Reading the interface of a minibinder, edit by edit

The target is a DNA mismatch repair protein from Microbacteriaceae, or possibly one domain of it: MSGRLAAGLSFVQLNNGLWRITRADGSVLGYIDAPVDVAGARFSAKRLRSDRRSFFMMGDFRSFDEALECLRFS

The starting binder has 82 residues: GLTPEQQIRRAFRRQSMKFLKTVREFHTEQLEEAKKRLKKAPGIKSKKKREAAQKENADGISDALIKIGLLSKAIAEKIAAA

All structures and binding effects here are computed predictions, not measurements.

Is complex formation favoured or disfavoured by changing the binder's alanine 11 to lysine and glutamate 29 to tyrosine?

Prediction: Disfavoured. In the starting design, the current parent, Ala11 grazes target Phe73 and Glu29 forms a salt bridge with target Arg49. The variant cannot be placed reliably. Losing the charge pair may hurt, but either edit could be responsible.

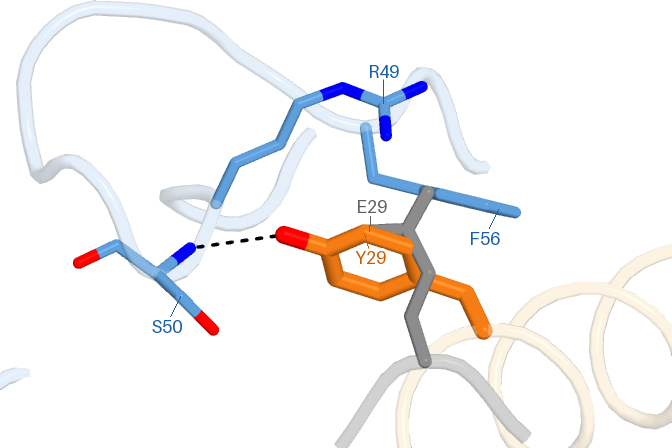
Glutamate 29 to tyrosine, with the old side chain gray, the new one orange, and target Arg49, Ser50 and Phe56 blue. These views use one predicted model apiece and draw its polar contacts as dashes; the text follows the consensus of the predictions, so the two can differ.

How would you describe the impact of threonine 22 to tryptophan and valine 23 to threonine on binding?

Prediction: Negative, most likely. Thr22 rests against target Phe56, and Val23 against target Met58 and Ser74. No dependable arrangement emerges afterwards; tryptophan may be too bulky, or threonine too polar beside methionine.

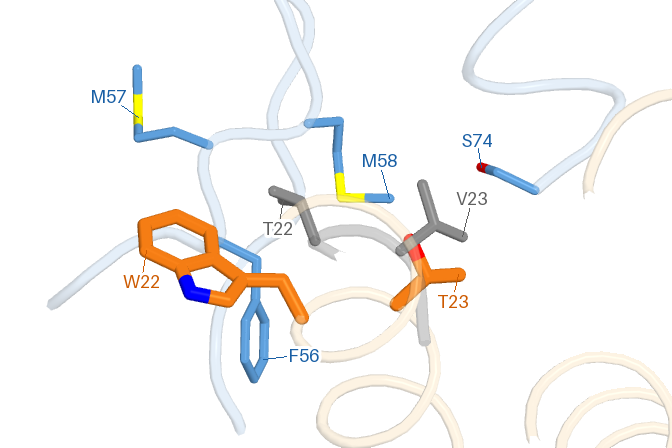
Threonine 22 to tryptophan and valine 23 to threonine, with target Phe56, Met58 and Ser74.

Would isoleucine 8 to asparagine and threonine 22 to isoleucine disrupt binding?

Prediction: Yes, binding is disrupted. Ile8 only brushes target Phe73, while Thr22 meets target Phe56. The variant's placement is uncertain, and these contacts offer no clear explanation.

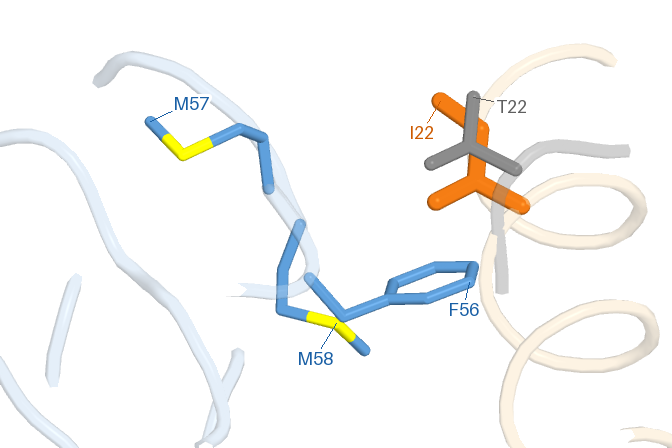
Threonine 22 to isoleucine, with target Phe56, Met57 and Met58.

Is phenylalanine 19 to arginine with glutamate 25 to phenylalanine affinity-enhancing, affinity-reducing or affinity-neutral?

Prediction: Affinity-enhancing, and this design becomes the parent. Phe19 touches target Met58, Phe61 and Cys70, of which Arg19 keeps only Phe61. Phe25 meets target Phe56 as the glutamate does, though a ring may suit that aromatic neighbour better. Elsewhere, binder Arg37 gains a hydrogen bond to the target's Ser50 backbone, binder Glu56 pairs with target Arg52, and binder Lys67 reaches target Ser74. Neither edit can be credited alone.

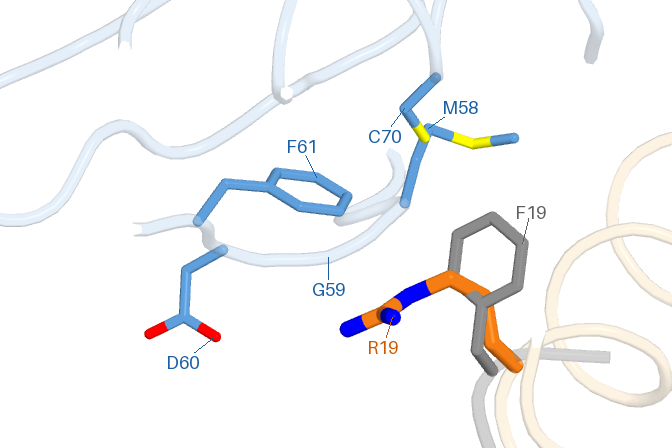
Phenylalanine 19 to arginine, with target Met58, Asp60, Phe61 and Cys70.

Up, down or flat: where does binding go with isoleucine 8 to tyrosine and arginine 14 to tyrosine?

Prediction: Sharply down. In this parent, Ile8 lies against target Phe73 and Arg14 forms a salt bridge with target Glu69. The variant finds no convincing fit, perhaps because tyrosine crowds the first site or cannot supply the charge at the second.

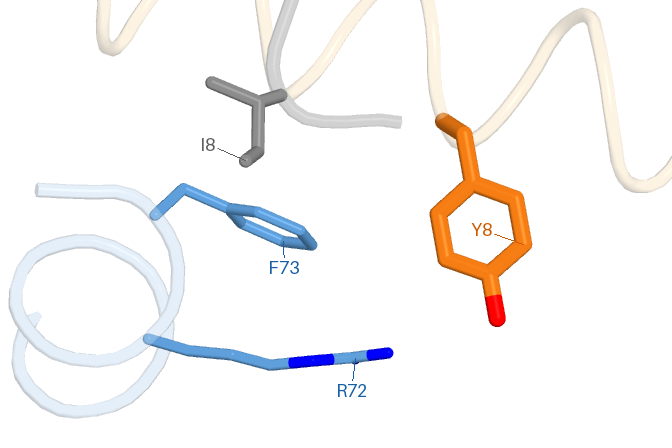
Isoleucine 8 to tyrosine, overlaid on the parent's pose, with target Arg72 and Phe73.

Does valine 23 to leucine favour or disfavour complex formation?

Prediction: Neither; formation is about the same, and the parent stays. Leu23 keeps valine's contact with target Ser74 but loses Met58. Binder Arg19 leaves target Phe61, hydrogen bonds to the target's Ser50 and Ser74 backbones disappear, and binder Lys67 approaches the similarly charged target Arg47. The contacts do not explain why this costs so little.

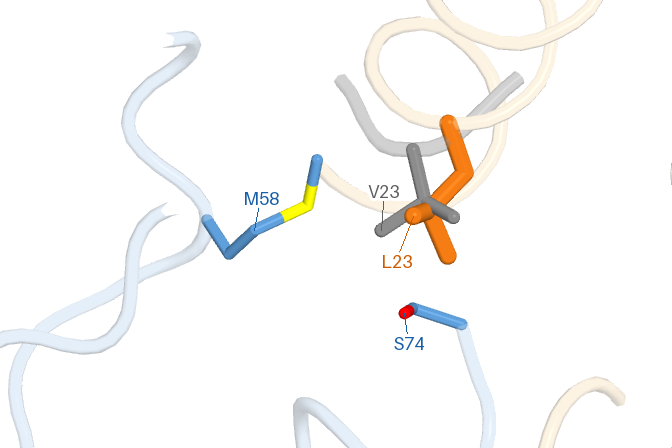
Valine 23 to leucine, with target Met58 and Ser74.

What impact do phenylalanine 26 to isoleucine and glutamate 33 to histidine have on binding?

Prediction: Strongly negative, most likely. Phe26 nestles among target Arg47, Phe56 and Met58, and Glu33 touches target Ser50. The new interface is unresolved. Isoleucine may cover these strand residues less well than a broad ring, though histidine could also contribute.

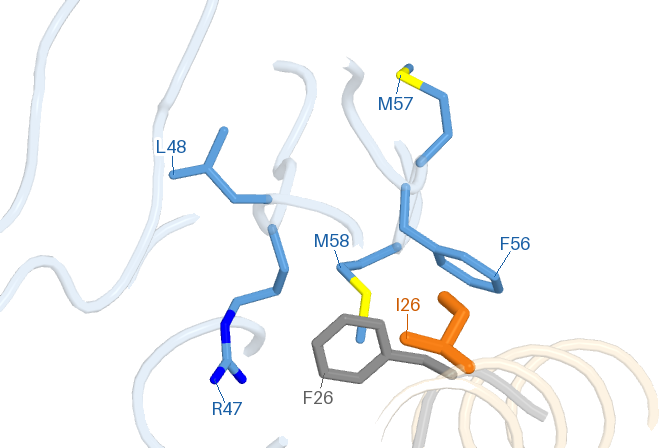
Phenylalanine 26 to isoleucine, overlaid on the parent's pose, with target Arg47, Phe56 and Met58.

Would valine 23 to tyrosine and phenylalanine 26 to isoleucine disrupt binding?

Prediction: Yes, severely. Both parent residues touch target Met58, and the variant has no trustworthy placement. Two large setbacks sharing Ile26 suggest that the ring matters, although tyrosine may also overfill valine's space.

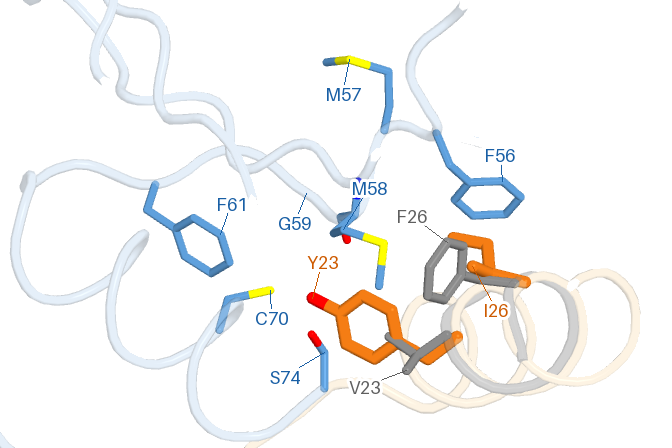
Valine 23 to tyrosine and phenylalanine 26 to isoleucine, overlaid on the parent's pose, with target Phe56, Met58 and Ser74.

How would you categorise lysine 67 to glutamate: affinity-enhancing, affinity-reducing or affinity-neutral?

Prediction: Strongly affinity-reducing. From the binder's third helix, Lys67 touches target Ser74 and hydrogen-bonds to its backbone. With glutamate, no reliable complex emerges. Ser74 ends the target chain shown, so its terminal carboxylate may repel an acidic side chain.

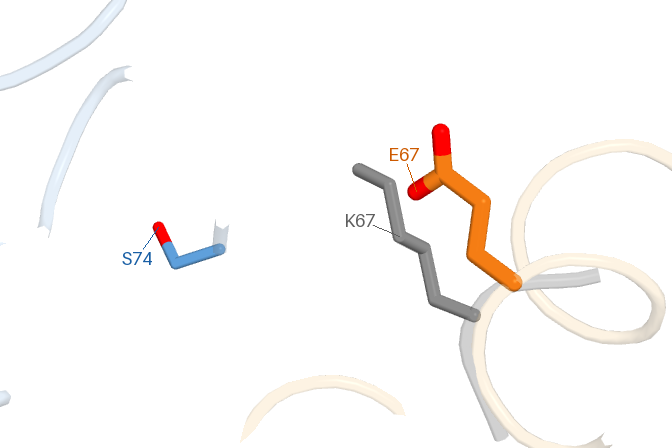
Lysine 67 to glutamate, overlaid on the parent's pose, with target Ser74.

Does binding go up, go down or stay flat with arginine 19 to lysine and isoleucine 66 to leucine?

Prediction: Down. Lys19 keeps the contact with target Phe61, position 66 makes no lasting target contact in either form, and binder Thr22 even gains target Met58. The contacts leave the decline unexplained.

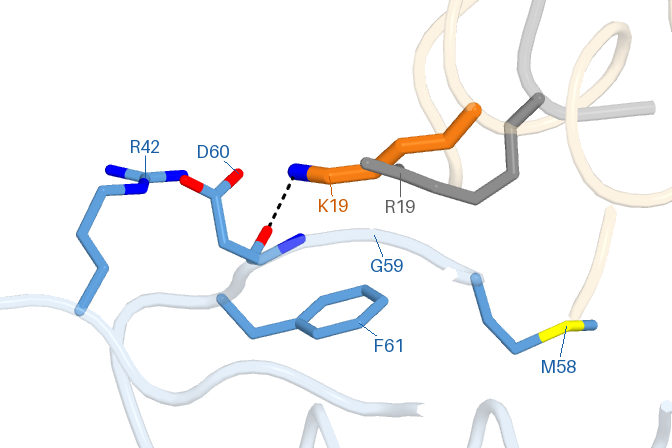
Arginine 19 to lysine, with target Met58, Asp60 and Phe61.

Is complex formation favoured or disfavoured by glutamate 33 to glycine?

Prediction: Strongly favoured, making this the new parent. Glu33 leans on target Ser50, which Gly33 hardly reaches. Binder Gln30 gains a hydrogen bond to the target's Leu48 backbone and binder Arg37 settles against target Arg52, although binder Arg14 loses its salt bridge with target Glu69. Removing the side chain plausibly lets the second helix sit closer to the target's loop.

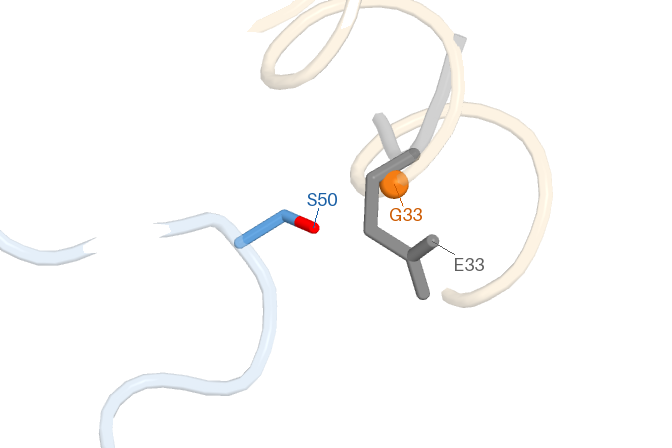
Glutamate 33 to glycine, with target Ser50.

How would you describe the impact of alanine 11 to tyrosine and phenylalanine 26 to tyrosine?

Prediction: Positive, most likely, and both edits pass into the parent. Ala11 touches only Phe73 on the target's helix, whereas Tyr11 spans Glu69, Cys70 and Phe73. Tyr26 retains target Arg47, Phe56 and Met58. Binder Gln7 and Ile8 also gain contact with target Phe73, and binder Phe12 with target Ser74. Broader packing by the first helix may explain the gain, but neither edit is tested alone.

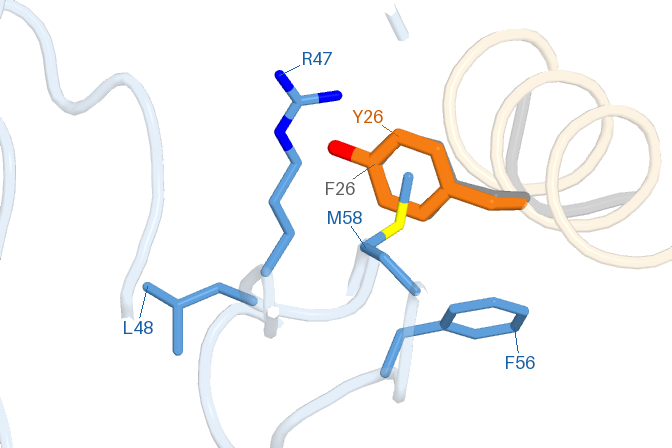
Phenylalanine 26 to tyrosine, with target Arg47, Phe56 and Met58.

Would tyrosine 11 to arginine and glutamate 29 to isoleucine disrupt binding?

Prediction: Yes, severely. The edits remove both the ring against the target's helix and the acid paired with target Arg49. Either loss could account for the variant's lack of a settled position.

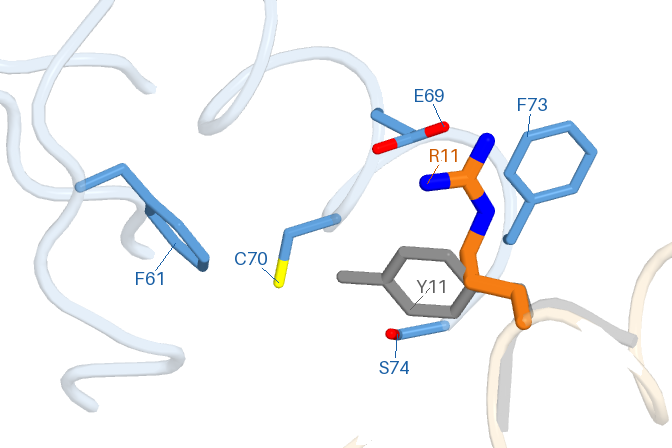
Tyrosine 11 to arginine, overlaid on the parent's pose, with target Glu69, Cys70 and Phe73.

Is phenylalanine 25 to leucine with glutamate 29 to valine affinity-enhancing, affinity-reducing or affinity-neutral?

Prediction: Strongly affinity-reducing. The new contacts are uncertain, but leucine may cover target Phe56 less well than Phe25 does, and valine cannot replace the salt bridge from Glu29 to target Arg49.

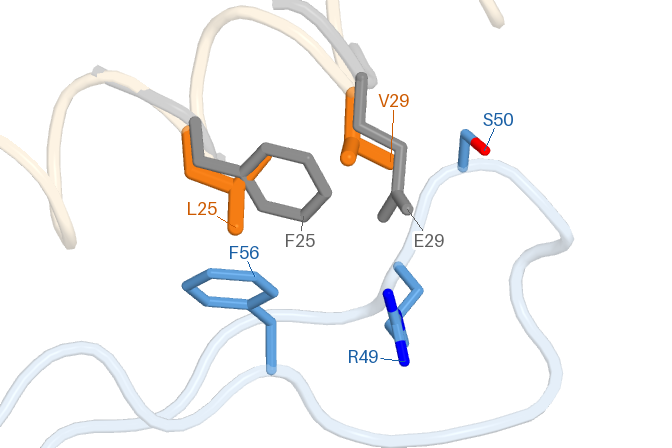
Phenylalanine 25 to leucine and glutamate 29 to valine, overlaid on the parent's pose, with target Arg49 and Phe56.

Up, down or flat: how does binding respond to tyrosine 11 to phenylalanine and threonine 28 to serine?

Prediction: Essentially flat, so the parent stays. Phe11 covers target Glu69, Cys70 and Phe73 just as tyrosine does, suggesting that the hydroxyl is dispensable. Neither residue at binder position 28 steadily touches the target.

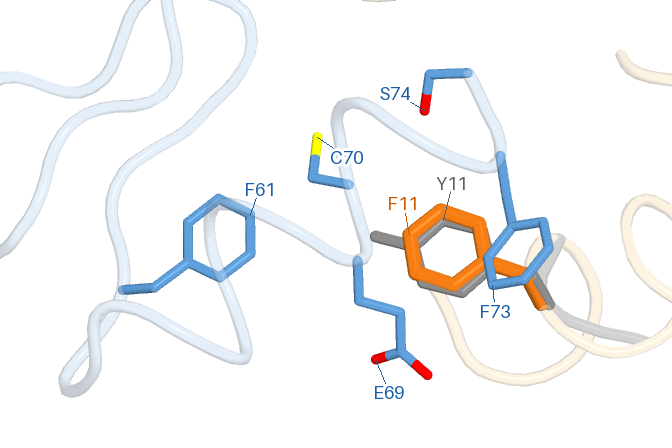
Tyrosine 11 to phenylalanine, with target Glu69, Cys70 and Phe73.

Does lysine 67 to phenylalanine favour or disfavour complex formation?

Prediction: Neither, and the parent is kept. Phe67 gives up the hydrogen bond to target Ser74 but still touches it, and adds target Met1 and Arg4. The extra packing may compensate, so positive charge seems optional here.

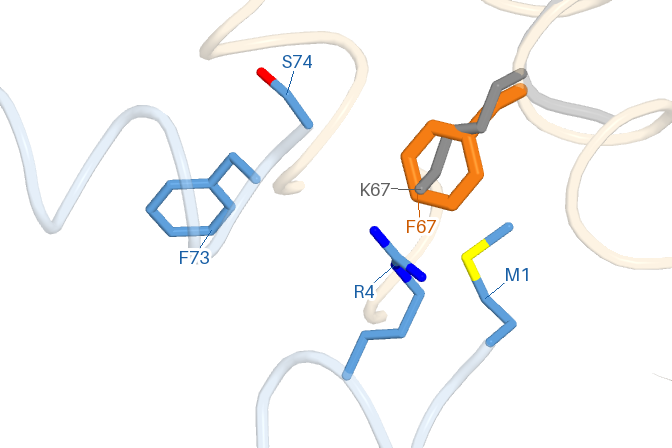
Lysine 67 to phenylalanine, with target Met1, Arg4 and Ser74.

What impact do tyrosine 11 to isoleucine and glutamate 29 to alanine have on binding?

Prediction: Strongly negative, most likely. No clear bound arrangement appears. Isoleucine may not span the target's helix as Tyr11 does, and alanine cannot pair with target Arg49; the two effects cannot be separated.

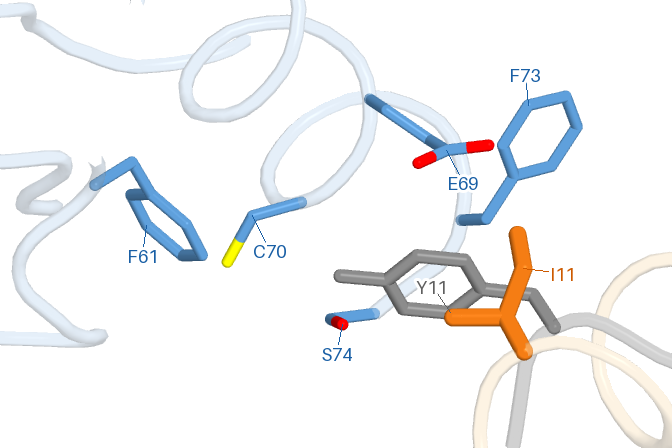
Tyrosine 11 to isoleucine, overlaid on the parent's pose, with target Glu69, Cys70 and Phe73.

The best design overall carries Tyr11, Arg19, Phe25, Tyr26 and Gly33. It has a confidently modelled interface and is predicted to bind far better than the start: GLTPEQQIRRYFRRQSMKRLKTVRFYHTEQLEGAKKRLKKAPGIKSKKKREAAQKENADGISDALIKIGLLSKAIAEKIAAA

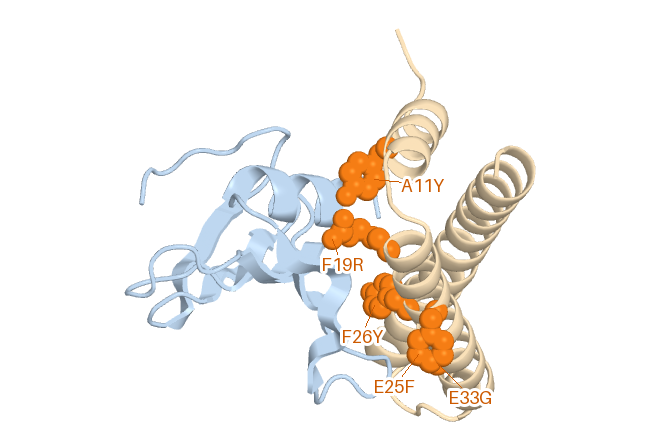
The final complex, with the target pale blue, the binder pale orange and side chains that differ from the start as orange spheres.

Against this target, the predictions favour aromatic rings on two patches: binder position 11 against the target helix around Phe73, and positions 25 and 26 against the strand surface around target Phe56. Phenylalanine and tyrosine both appear to suit 11 and 26. Nearby, the favoured binder has Thr22, valine or leucine at 23, and Arg19, which touches target Phe61 and hydrogen-bonds to the target's Asp60 backbone.

Polar contacts surround this packing. In the best design, binder Arg14, Glu29 and Glu56 pair with target Glu69, Arg49 and Arg52 respectively, while binder His27, Gln30, Arg37 and Lys67 hydrogen-bond to the target's backbone.

Single edits give the clearest advice: the predictions favour glycine over glutamate at 33, and lysine or phenylalanine over glutamate at 67. Less directly, paired edits argue against replacing Glu29 or Arg14, enlarging Thr22, or trading the interface rings for aliphatic side chains.